Side-chain substitutions in a minibinder for a metal-dependent phosphohydrolase

The target was a bacterial metal-dependent phosphohydrolase, possibly a single domain of it.

Target sequence: MVRLEDIVHSLSLMNRFNGAALFPYSVAQHSLHVASLLPPALRLEGLLHDAAEAYIGDMVSPLKQIMPEYKAVEARINAVVADAFGLVHPEPAAVKQADLAVLAAERVQVLGPSYGPWYKDFPEPAPIRIHSRDWRDVKQAFAHQLRTELAARHASRQA

Starting minibinder: MTLEELFEELAELIEELSIDGGAEELIRELRKLMKKSGFENSEKGQQFIKAIIAILKEGKKARQQ

In silico complex, binder last:
Amino acid sequence: MVRLEDIVHSLSLMNRFNGAALFPYSVAQHSLHVASLLPPALRLEGLLHDAAEAYIGDMVSPLKQIMPEYKAVEARINAVVADAFGLVHPEPAAVKQADLAVLAAERVQVLGPSYGPWYKDFPEPAPIRIHSRDWRDVKQAFAHQLRTELAARHASRQA
Amino acid sequence: MTLEELFEELAELIEELSIDGGAEELIRELRKLMKKSGFENSEKGQQFIKAIIAILKEGKKARQQ
């Protein structure tokens, strides 16, 4: 049975960039950076924007070869997951912009120096410093922030 | 637990959460994907549906606290 704690654990050990990174760099750490750029009302959306994909998508790698059908189903799954957590859906533009700004910072600080952006008009890097962190510390930080943001979202709905 | 039982559990869970599109549409699309991929007769297919159910249950619990 999958619990929220298992999702947090998985995201903390799921490294981005498939070994191209200069140091181990997890989806959980990425999500913390995305949330840090967002106003309080959208931090939960930032924390959880990759949660379903990071856990479910790992199980369905072979299905990616059936791209059109999988994308439609994935989008539907993400919508139901967003509703289950009370997230704003479709994903707000601010969350997408934060995600891309973090990705731009990661390109420089996690993948290392580059001779140019991956494509024209690649976003300006977020103004963040990305450090190598022990995965257990990242897991604890993500779990703490997730509990905080879930409690805040619950409180705002009770008003 | 059989794949059919998992789909029934998923359907009930989505109906409790209630959004446009409902459980019927998602289940239909999942069946189609599983059949095309060959996942319907595999342990990976069951794990996939179980993972969806589990994350929805966690979301529901967090939302209702």

Every structure described here, and every gain, loss or lack of change in binding, was computed rather than measured.

The first step combined Ser18Asn and Gln47Arg in the binder. Loop residue Ser18 had grazed target Asp83, and Gln47, in helix 3, had grazed target Met59. Interaction was predicted to be disfavoured relative to the starting design, which remained the baseline. Arg47 lay against Met59 and binder Arg63 reached target Ala84, but Asn18 made no lasting contact. These small changes did not explain the decline.

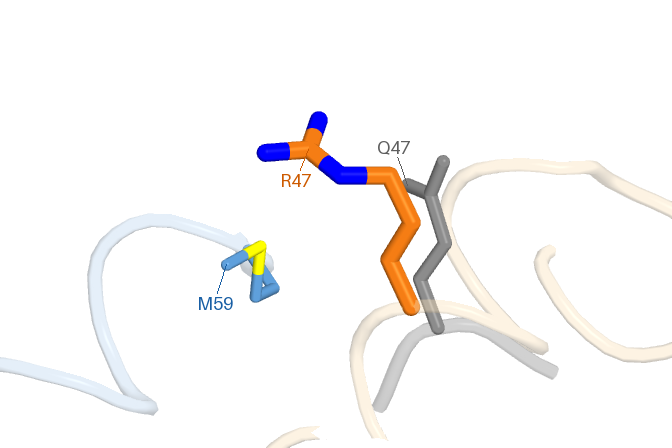
Gln47Arg beside target Met59, with the old side chain in gray, the new one in orange and target residues in blue. These views use one predicted model apiece and draw its polar contacts as dashes; the description keeps to bonds found in a majority of the models.

The second step paired Leu17Phe in helix 1 with Leu56Phe in helix 3. Leu17 had rested on target Ala84, and Leu56 on target Val80 and Val81. The computed change in binding was a decrease, and the baseline stood. Both rings kept those partners, while Phe17 added target Val80 and Phe56 added target Ile77. Rigid rings may have fitted this aliphatic surface less comfortably than leucines, despite touching more of it.

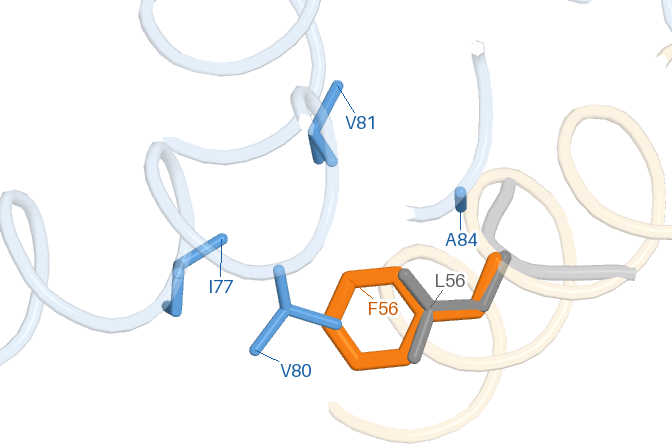
Leu56Phe with target Ile77, Val80, Val81 and Ala84.

Phe39Leu and Gly59Met came next. Loop residue Phe39 had lain against target Pro62 and Leu63, while Gly59, in helix 3, had just reached target Ala84 and Phe85. The variant was predicted to bind far worse than the baseline and was dropped. It could not be placed reliably on the target. Glycine permits a very close approach that methionine might have obstructed, although losing the ring at 39 could also have mattered.

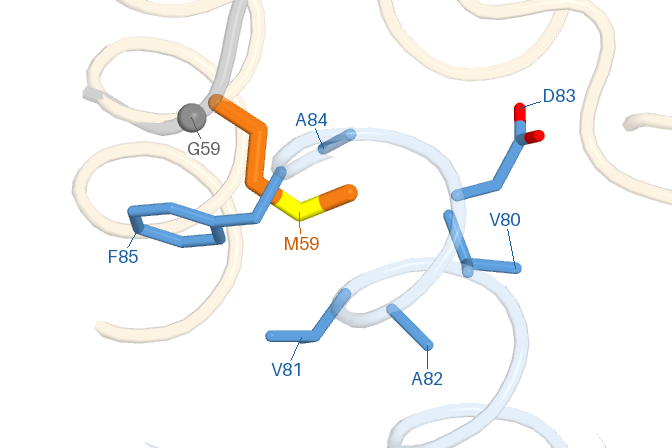
Gly59Met, overlaid on the baseline pose, near target Val80 through Phe85.

The fourth step introduced Leu33Lys and Ile52Tyr. Leu33, in helix 2, had contacted target Leu63, Tyr70 and Val73, and Ile52, in helix 3, had met target Ile77. The modelled grip loosened greatly, so neither was kept. No dependable binding arrangement emerged. A charge on a hydrophobic patch and a bulky phenol in place of isoleucine were both plausible causes.

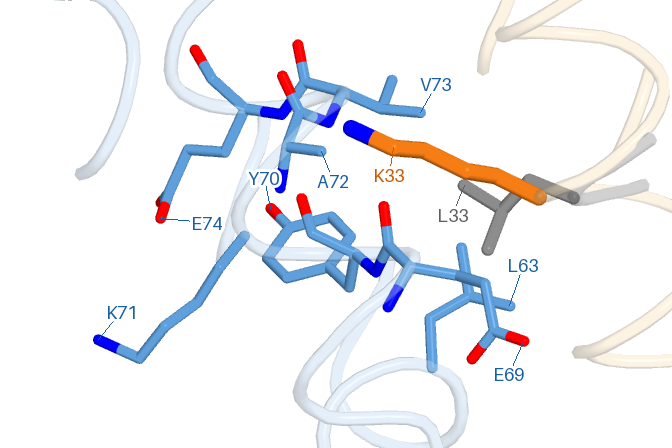
Leu33Lys, overlaid on the baseline pose, near target Leu63, Tyr70 and Val73.

Leu26Asp and Lys36Tyr both altered helix 2. Leu26 had leaned on target Arg76, and Lys36 had formed a salt bridge with target Glu69. Interaction was predicted to be strongly disfavoured, and the pair was discarded. The binder's position became uncertain. Aspartate could in principle pair with arginine, but it lacks leucine's nonpolar surface, and tyrosine could not preserve the salt bridge.

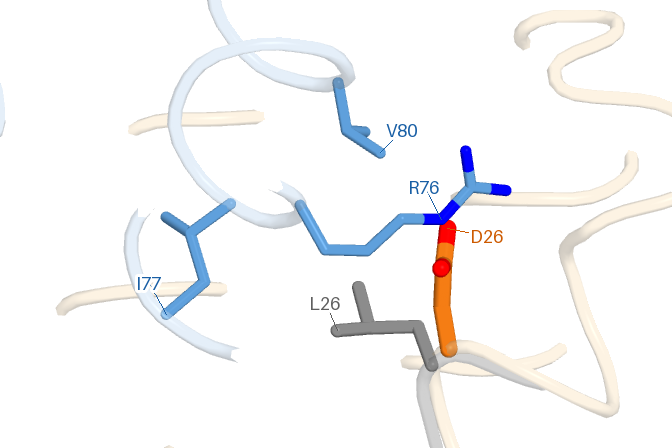
Leu26Asp, overlaid on the baseline pose, near target Arg76, Ile77 and Val80.

The sixth step made Phe48Ile and Gly59Phe in helix 3. Phe48 had touched target Ile56, Val60 and Ile77, and Gly59 lay at the edge of target Ala84 and Phe85. Computed binding fell sharply, leaving the baseline unchanged. The variant had no trustworthy pose. Both enlargements of Gly59 had now accompanied large losses, suggesting limited room there, though neither was tested alone.

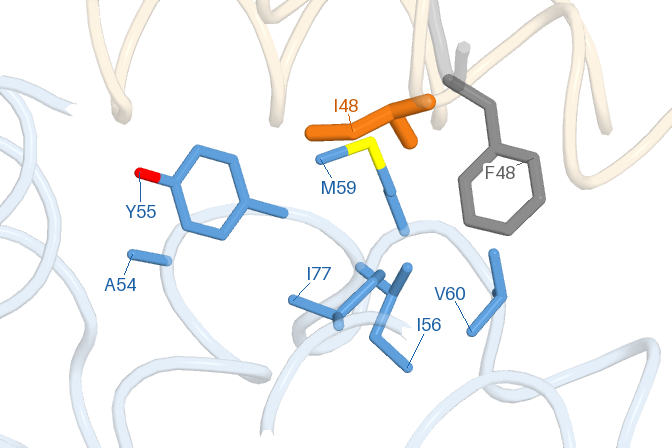
Phe48Ile with target Tyr55, Ile56, Met59, Val60 and Ile77.

Glu29Ile and Ala54Trp followed. Glu29, in helix 2, had brushed target Val73, and Ala54, in helix 3, had sat against target Val2. This variant was expected to bind much worse than the baseline and was set aside. Its placement was unresolved. An indole may have been too large for a site occupied by a methyl group, but the effect of Ile29 could not be separated.

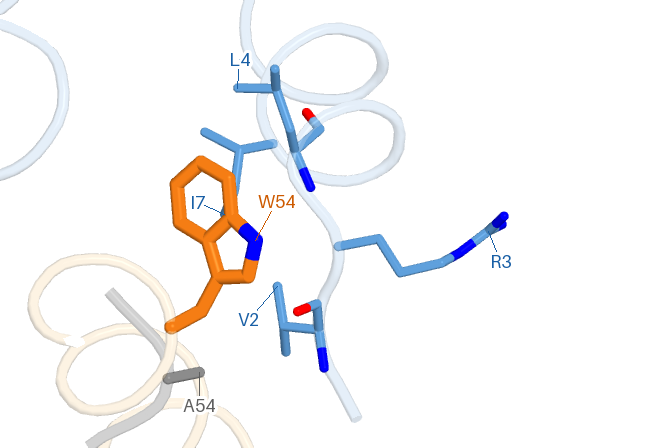
Ala54Trp with target Val2, Arg3, Leu4 and Ile7.

The eighth step placed Ala62Glu and Arg63Ile at the end of helix 3. Ala62 had touched target Leu150. Arg63 had made a salt bridge and a hydrogen bond with target Asp83, lain along target Arg157, and bonded through its backbone to target His154 and Arg157. The predicted grip tightened, and this variant became the baseline. Glu62 kept Leu150, while Ile63 nestled against target Phe85, Leu150, Arg153 and Arg157. Nonpolar packing may have outweighed the lost salt bridge, and both substitutions shifted the binder's charge in a direction suited to the nearby arginines.

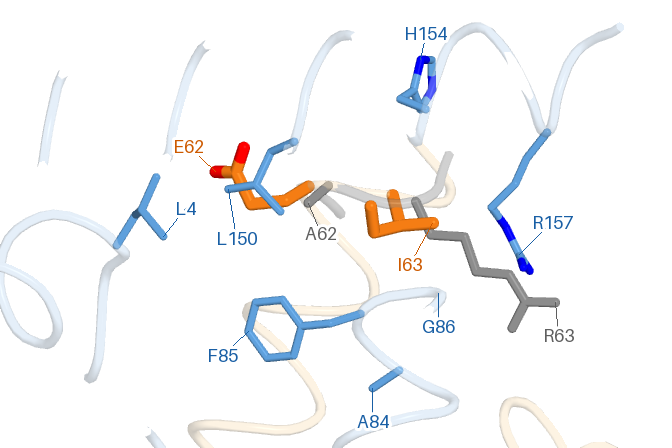
Arg63Ile and Ala62Glu with target Phe85, Leu150, His154 and Arg157.

Gln47Met and Lys60Glu were then made in helix 3. Gln47 now rested on target Met59, and Lys60 lightly touched target Ala84. Interaction was computed to be heavily disfavoured, and neither substitution was retained. No reliable complex was obtained. The sparse original contacts offered little explanation, although the charge reversal might have brought a carboxylate too near target Asp83.

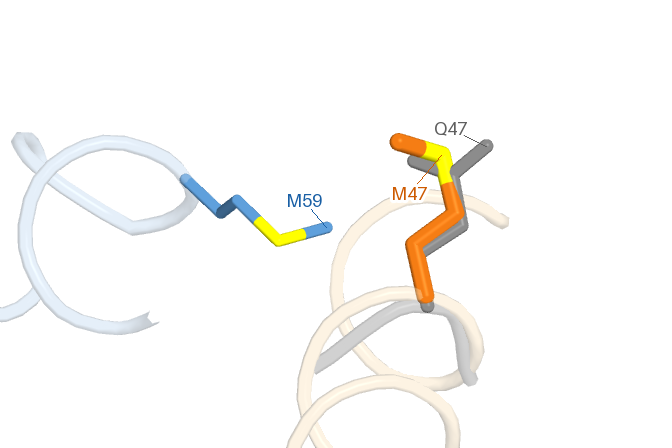
Gln47Met, overlaid on the baseline pose, beside target Met59.

The tenth step combined Ile55Leu and Glu58Val, also in helix 3. Ile55 had contacted target Ile7, Val81 and Phe85. Glu58 had lain against target Arg3, Leu4 and Phe85, with a hydrogen bond to the Leu4 backbone. Predicted binding increased, and both substitutions entered the baseline. Leu55 reached target Ile7, Ala52, Tyr55, Ile56 and Val81, while Val58 gave up the hydrogen bond and added Ile7. Leucine's shape may have suited this hydrophobic pocket better, and valine spared its rim a charge. Either or both could have produced the gain.

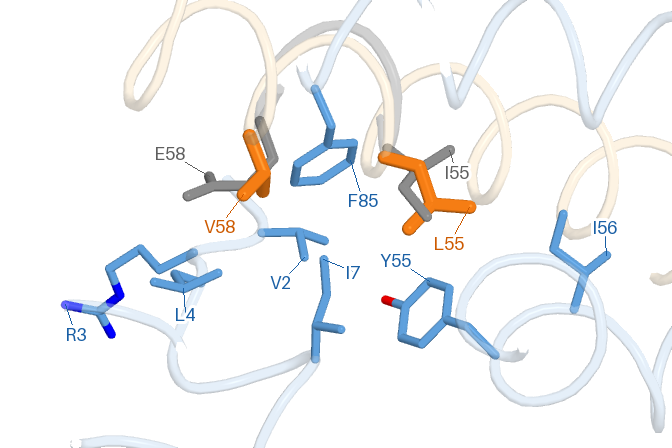
Ile55Leu and Glu58Val with target Arg3, Leu4, Ile7, Tyr55, Ile56 and Phe85.

Leu55Phe and Glu62Arg replaced the leucine in that pocket and the glutamate resting on target Leu150. The variant was predicted to bind far worse than the baseline, so Leu55 and Glu62 stayed. Phe55 gained target Ala51 and Phe85 but lost target Tyr55 and Ile56. Arg62 kept Leu150 and made a backbone hydrogen bond to target His154, but approached the like charge of target Arg147. Repulsion and an ill-fitting ring were both likely contributors.

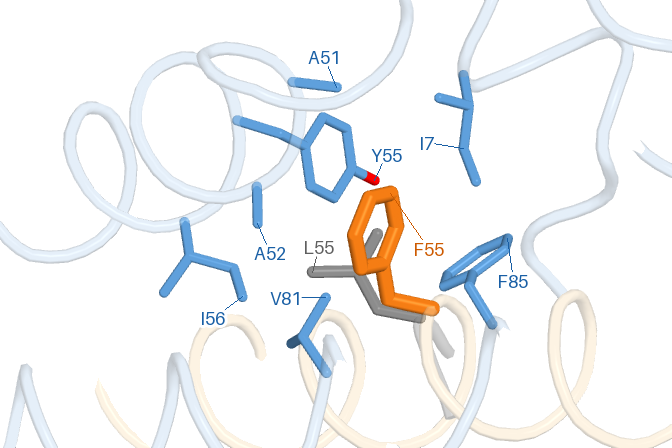
Leu55Phe with target Ile7, Ala51, Ala52, Tyr55, Ile56, Val81 and Phe85.

The twelfth step made Ile19Thr and Lys36Met. Loop residue Ile19 had rested on target Val80 and Asp83, and Lys36 still paired with target Glu69. The modelled grip neither tightened nor loosened appreciably, and the baseline was retained. Thr19 only skimmed Asp83, Met36 moved onto target Met67, and binder Ile63 lost a backbone hydrogen bond to target His154. The Glu69 salt bridge thus appeared dispensable, perhaps because methionine packing compensated.

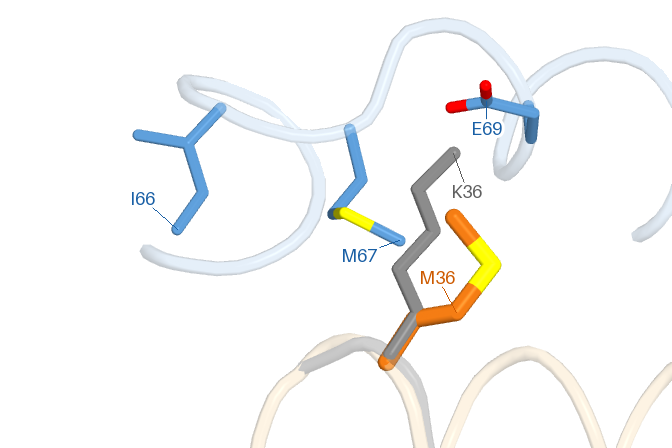
Lys36Met with target Ile66, Met67 and Glu69.

Phe48Met and Lys60Val came next. Phe48 had covered target Ile56, Val60 and Ile77, while Lys60 had only marginal contact with target Ala84. Interaction was predicted to be favoured, and the variant became the baseline. Met48 lay on target Ile56 and Met59, and the binder's new Val60 remained marginal. Elsewhere, binder Leu17, Leu26 and Met34 gained target Val80, Ile77 and Met59 respectively, while binder Ile19, Phe39 and Leu55 lost some contact. Flexible methionine may have let the helices settle differently, though Lys60Val could equally have contributed.

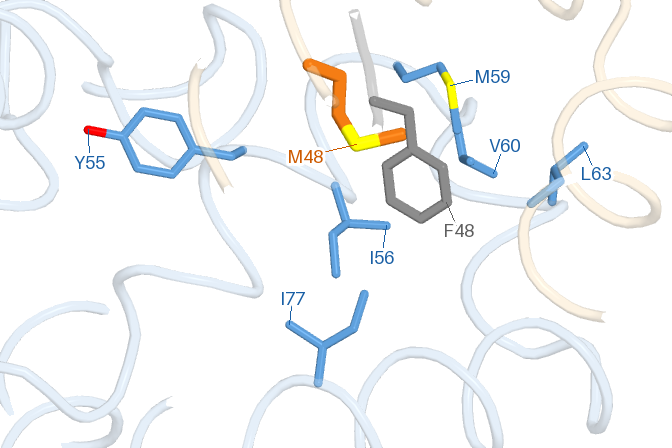
Phe48Met with target Ile56, Met59, Val60 and Ile77.

The fourteenth step paired Leu33Ile with Lys36Trp. Leu33 had contacted target Tyr70 and Val73, and Lys36 had bridged to target Glu69. The computed effect on binding was a decrease, and the pair was not adopted. Ile33 kept both partners, Trp36 lay on target Met67, and binder Leu17 lost target Val80. Since Met36 had given up the same salt bridge without evident net cost, tryptophan's bulk or isoleucine's lower helix propensity seemed likelier causes.

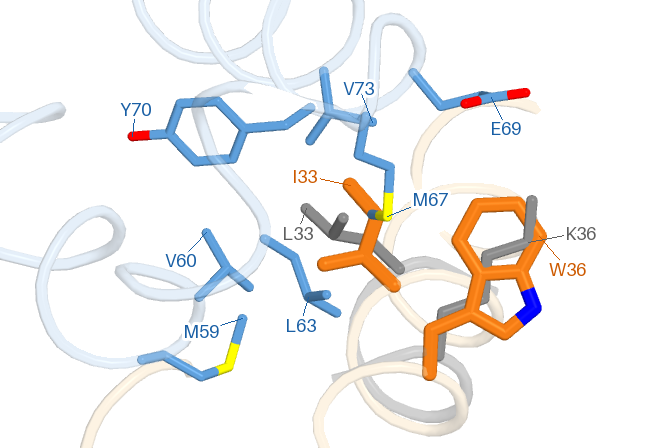
Leu33Ile and Lys36Trp with target Met67, Glu69, Tyr70 and Val73.

Ala54Leu and Leu55Val altered neighbours in helix 3. Ala54 had touched target Val2, and Leu55 now met target Ile7, Ala51, Val81 and Phe85. The variant was expected to bind much worse than the baseline and was dropped. It found no convincing pose. Leucine at 54 may have crowded the target, as suspected for tryptophan, while valine at 55 may have underfilled the pocket.

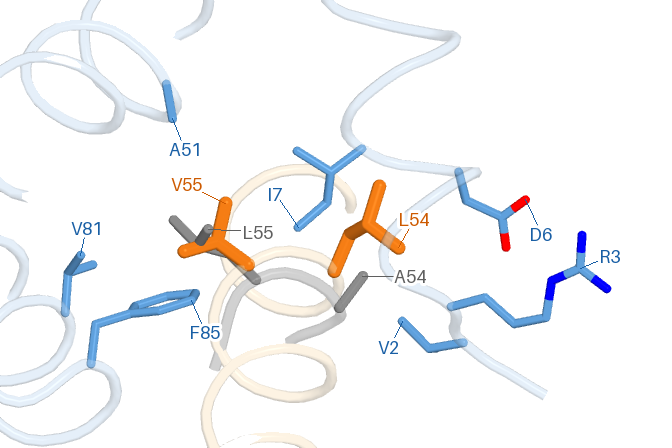
Leu55Val and Ala54Leu with target Val2, Ile7, Val81 and Phe85.

The sixteenth step introduced Met34Leu in helix 2 and Ala51Val in helix 3. Met34 had lain on target Met59, and Ala51 on target Tyr55. The predicted grip loosened markedly, and the baseline held. The complex could not be modelled with confidence. Both substitutions added branching, which might have disturbed a close fit, but the contacts did not identify the cause.

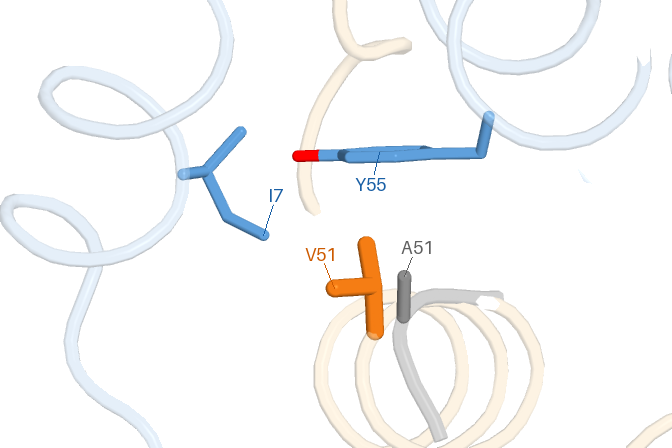
Ala51Val, overlaid on the baseline pose, near target Ile7 and Tyr55.

Leu30Ile and Ile52Trp followed. Leu30, in helix 2, had grazed target Val73, and Ile52 had rested on target Ile56 and Ile77. Interaction was predicted to be strongly disfavoured, and neither was carried forward. The binder's placement was again uncertain. Together with the earlier Ile52Tyr, this suggested too little room for a large ring at 52, although each had come with another substitution.

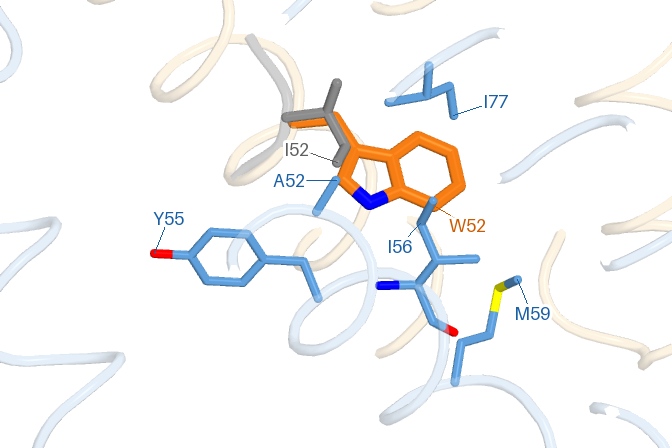
Ile52Trp with target Tyr55, Ile56, Met59 and Ile77.

The best design was the baseline from the thirteenth step, carrying Phe48Met, Ile55Leu, Glu58Val, Lys60Val, Ala62Glu and Arg63Ile. It was predicted to bind far better than the starting design, with a confidently modelled interface.

Final minibinder: MTLEELFEELAELIEELSIDGGAEELIRELRKLMKKSGFENSEKGQQMIKAIIALLKVGVKEIQQ

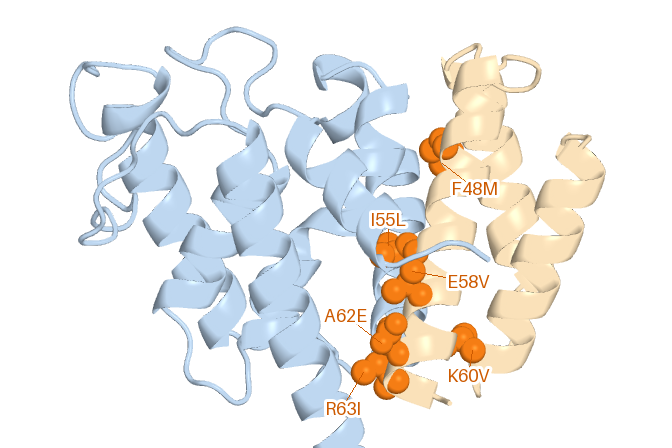
The final complex, with the target in pale blue, the binder in pale orange and side chains that differ from the start as orange spheres.

The predictions favoured a largely hydrophobic interface carried by binder helix 3 and built from medium-sized, nonaromatic side chains. Met48 and Ile52 covered the target's Ile56, Met59 and Ile77. Leu55, Leu56 and Val58 fitted the surface formed by target Leu4, Ile7, Val80, Val81 and Phe85, and Ile63 lay between target Phe85, Leu150 and the nearby arginines. Binder Leu17, Leu26, Leu33 and Met34 extended the nonpolar contact, while position 36 appeared to accept either lysine or methionine.

The predictions also favoured keeping binder Ala51, Ala54 and Gly59 small, and glutamate over arginine at 62, near target Arg147. The features to avoid were new aromatic rings at 52, 54, 55, 56 and 59, a shortened side chain at 55, and charges replacing the leucines at 26 and 33. Because substitutions were always made in pairs, each preference remained an inference, but a close fit of shape appeared to matter more than added bulk or the retention of every salt bridge.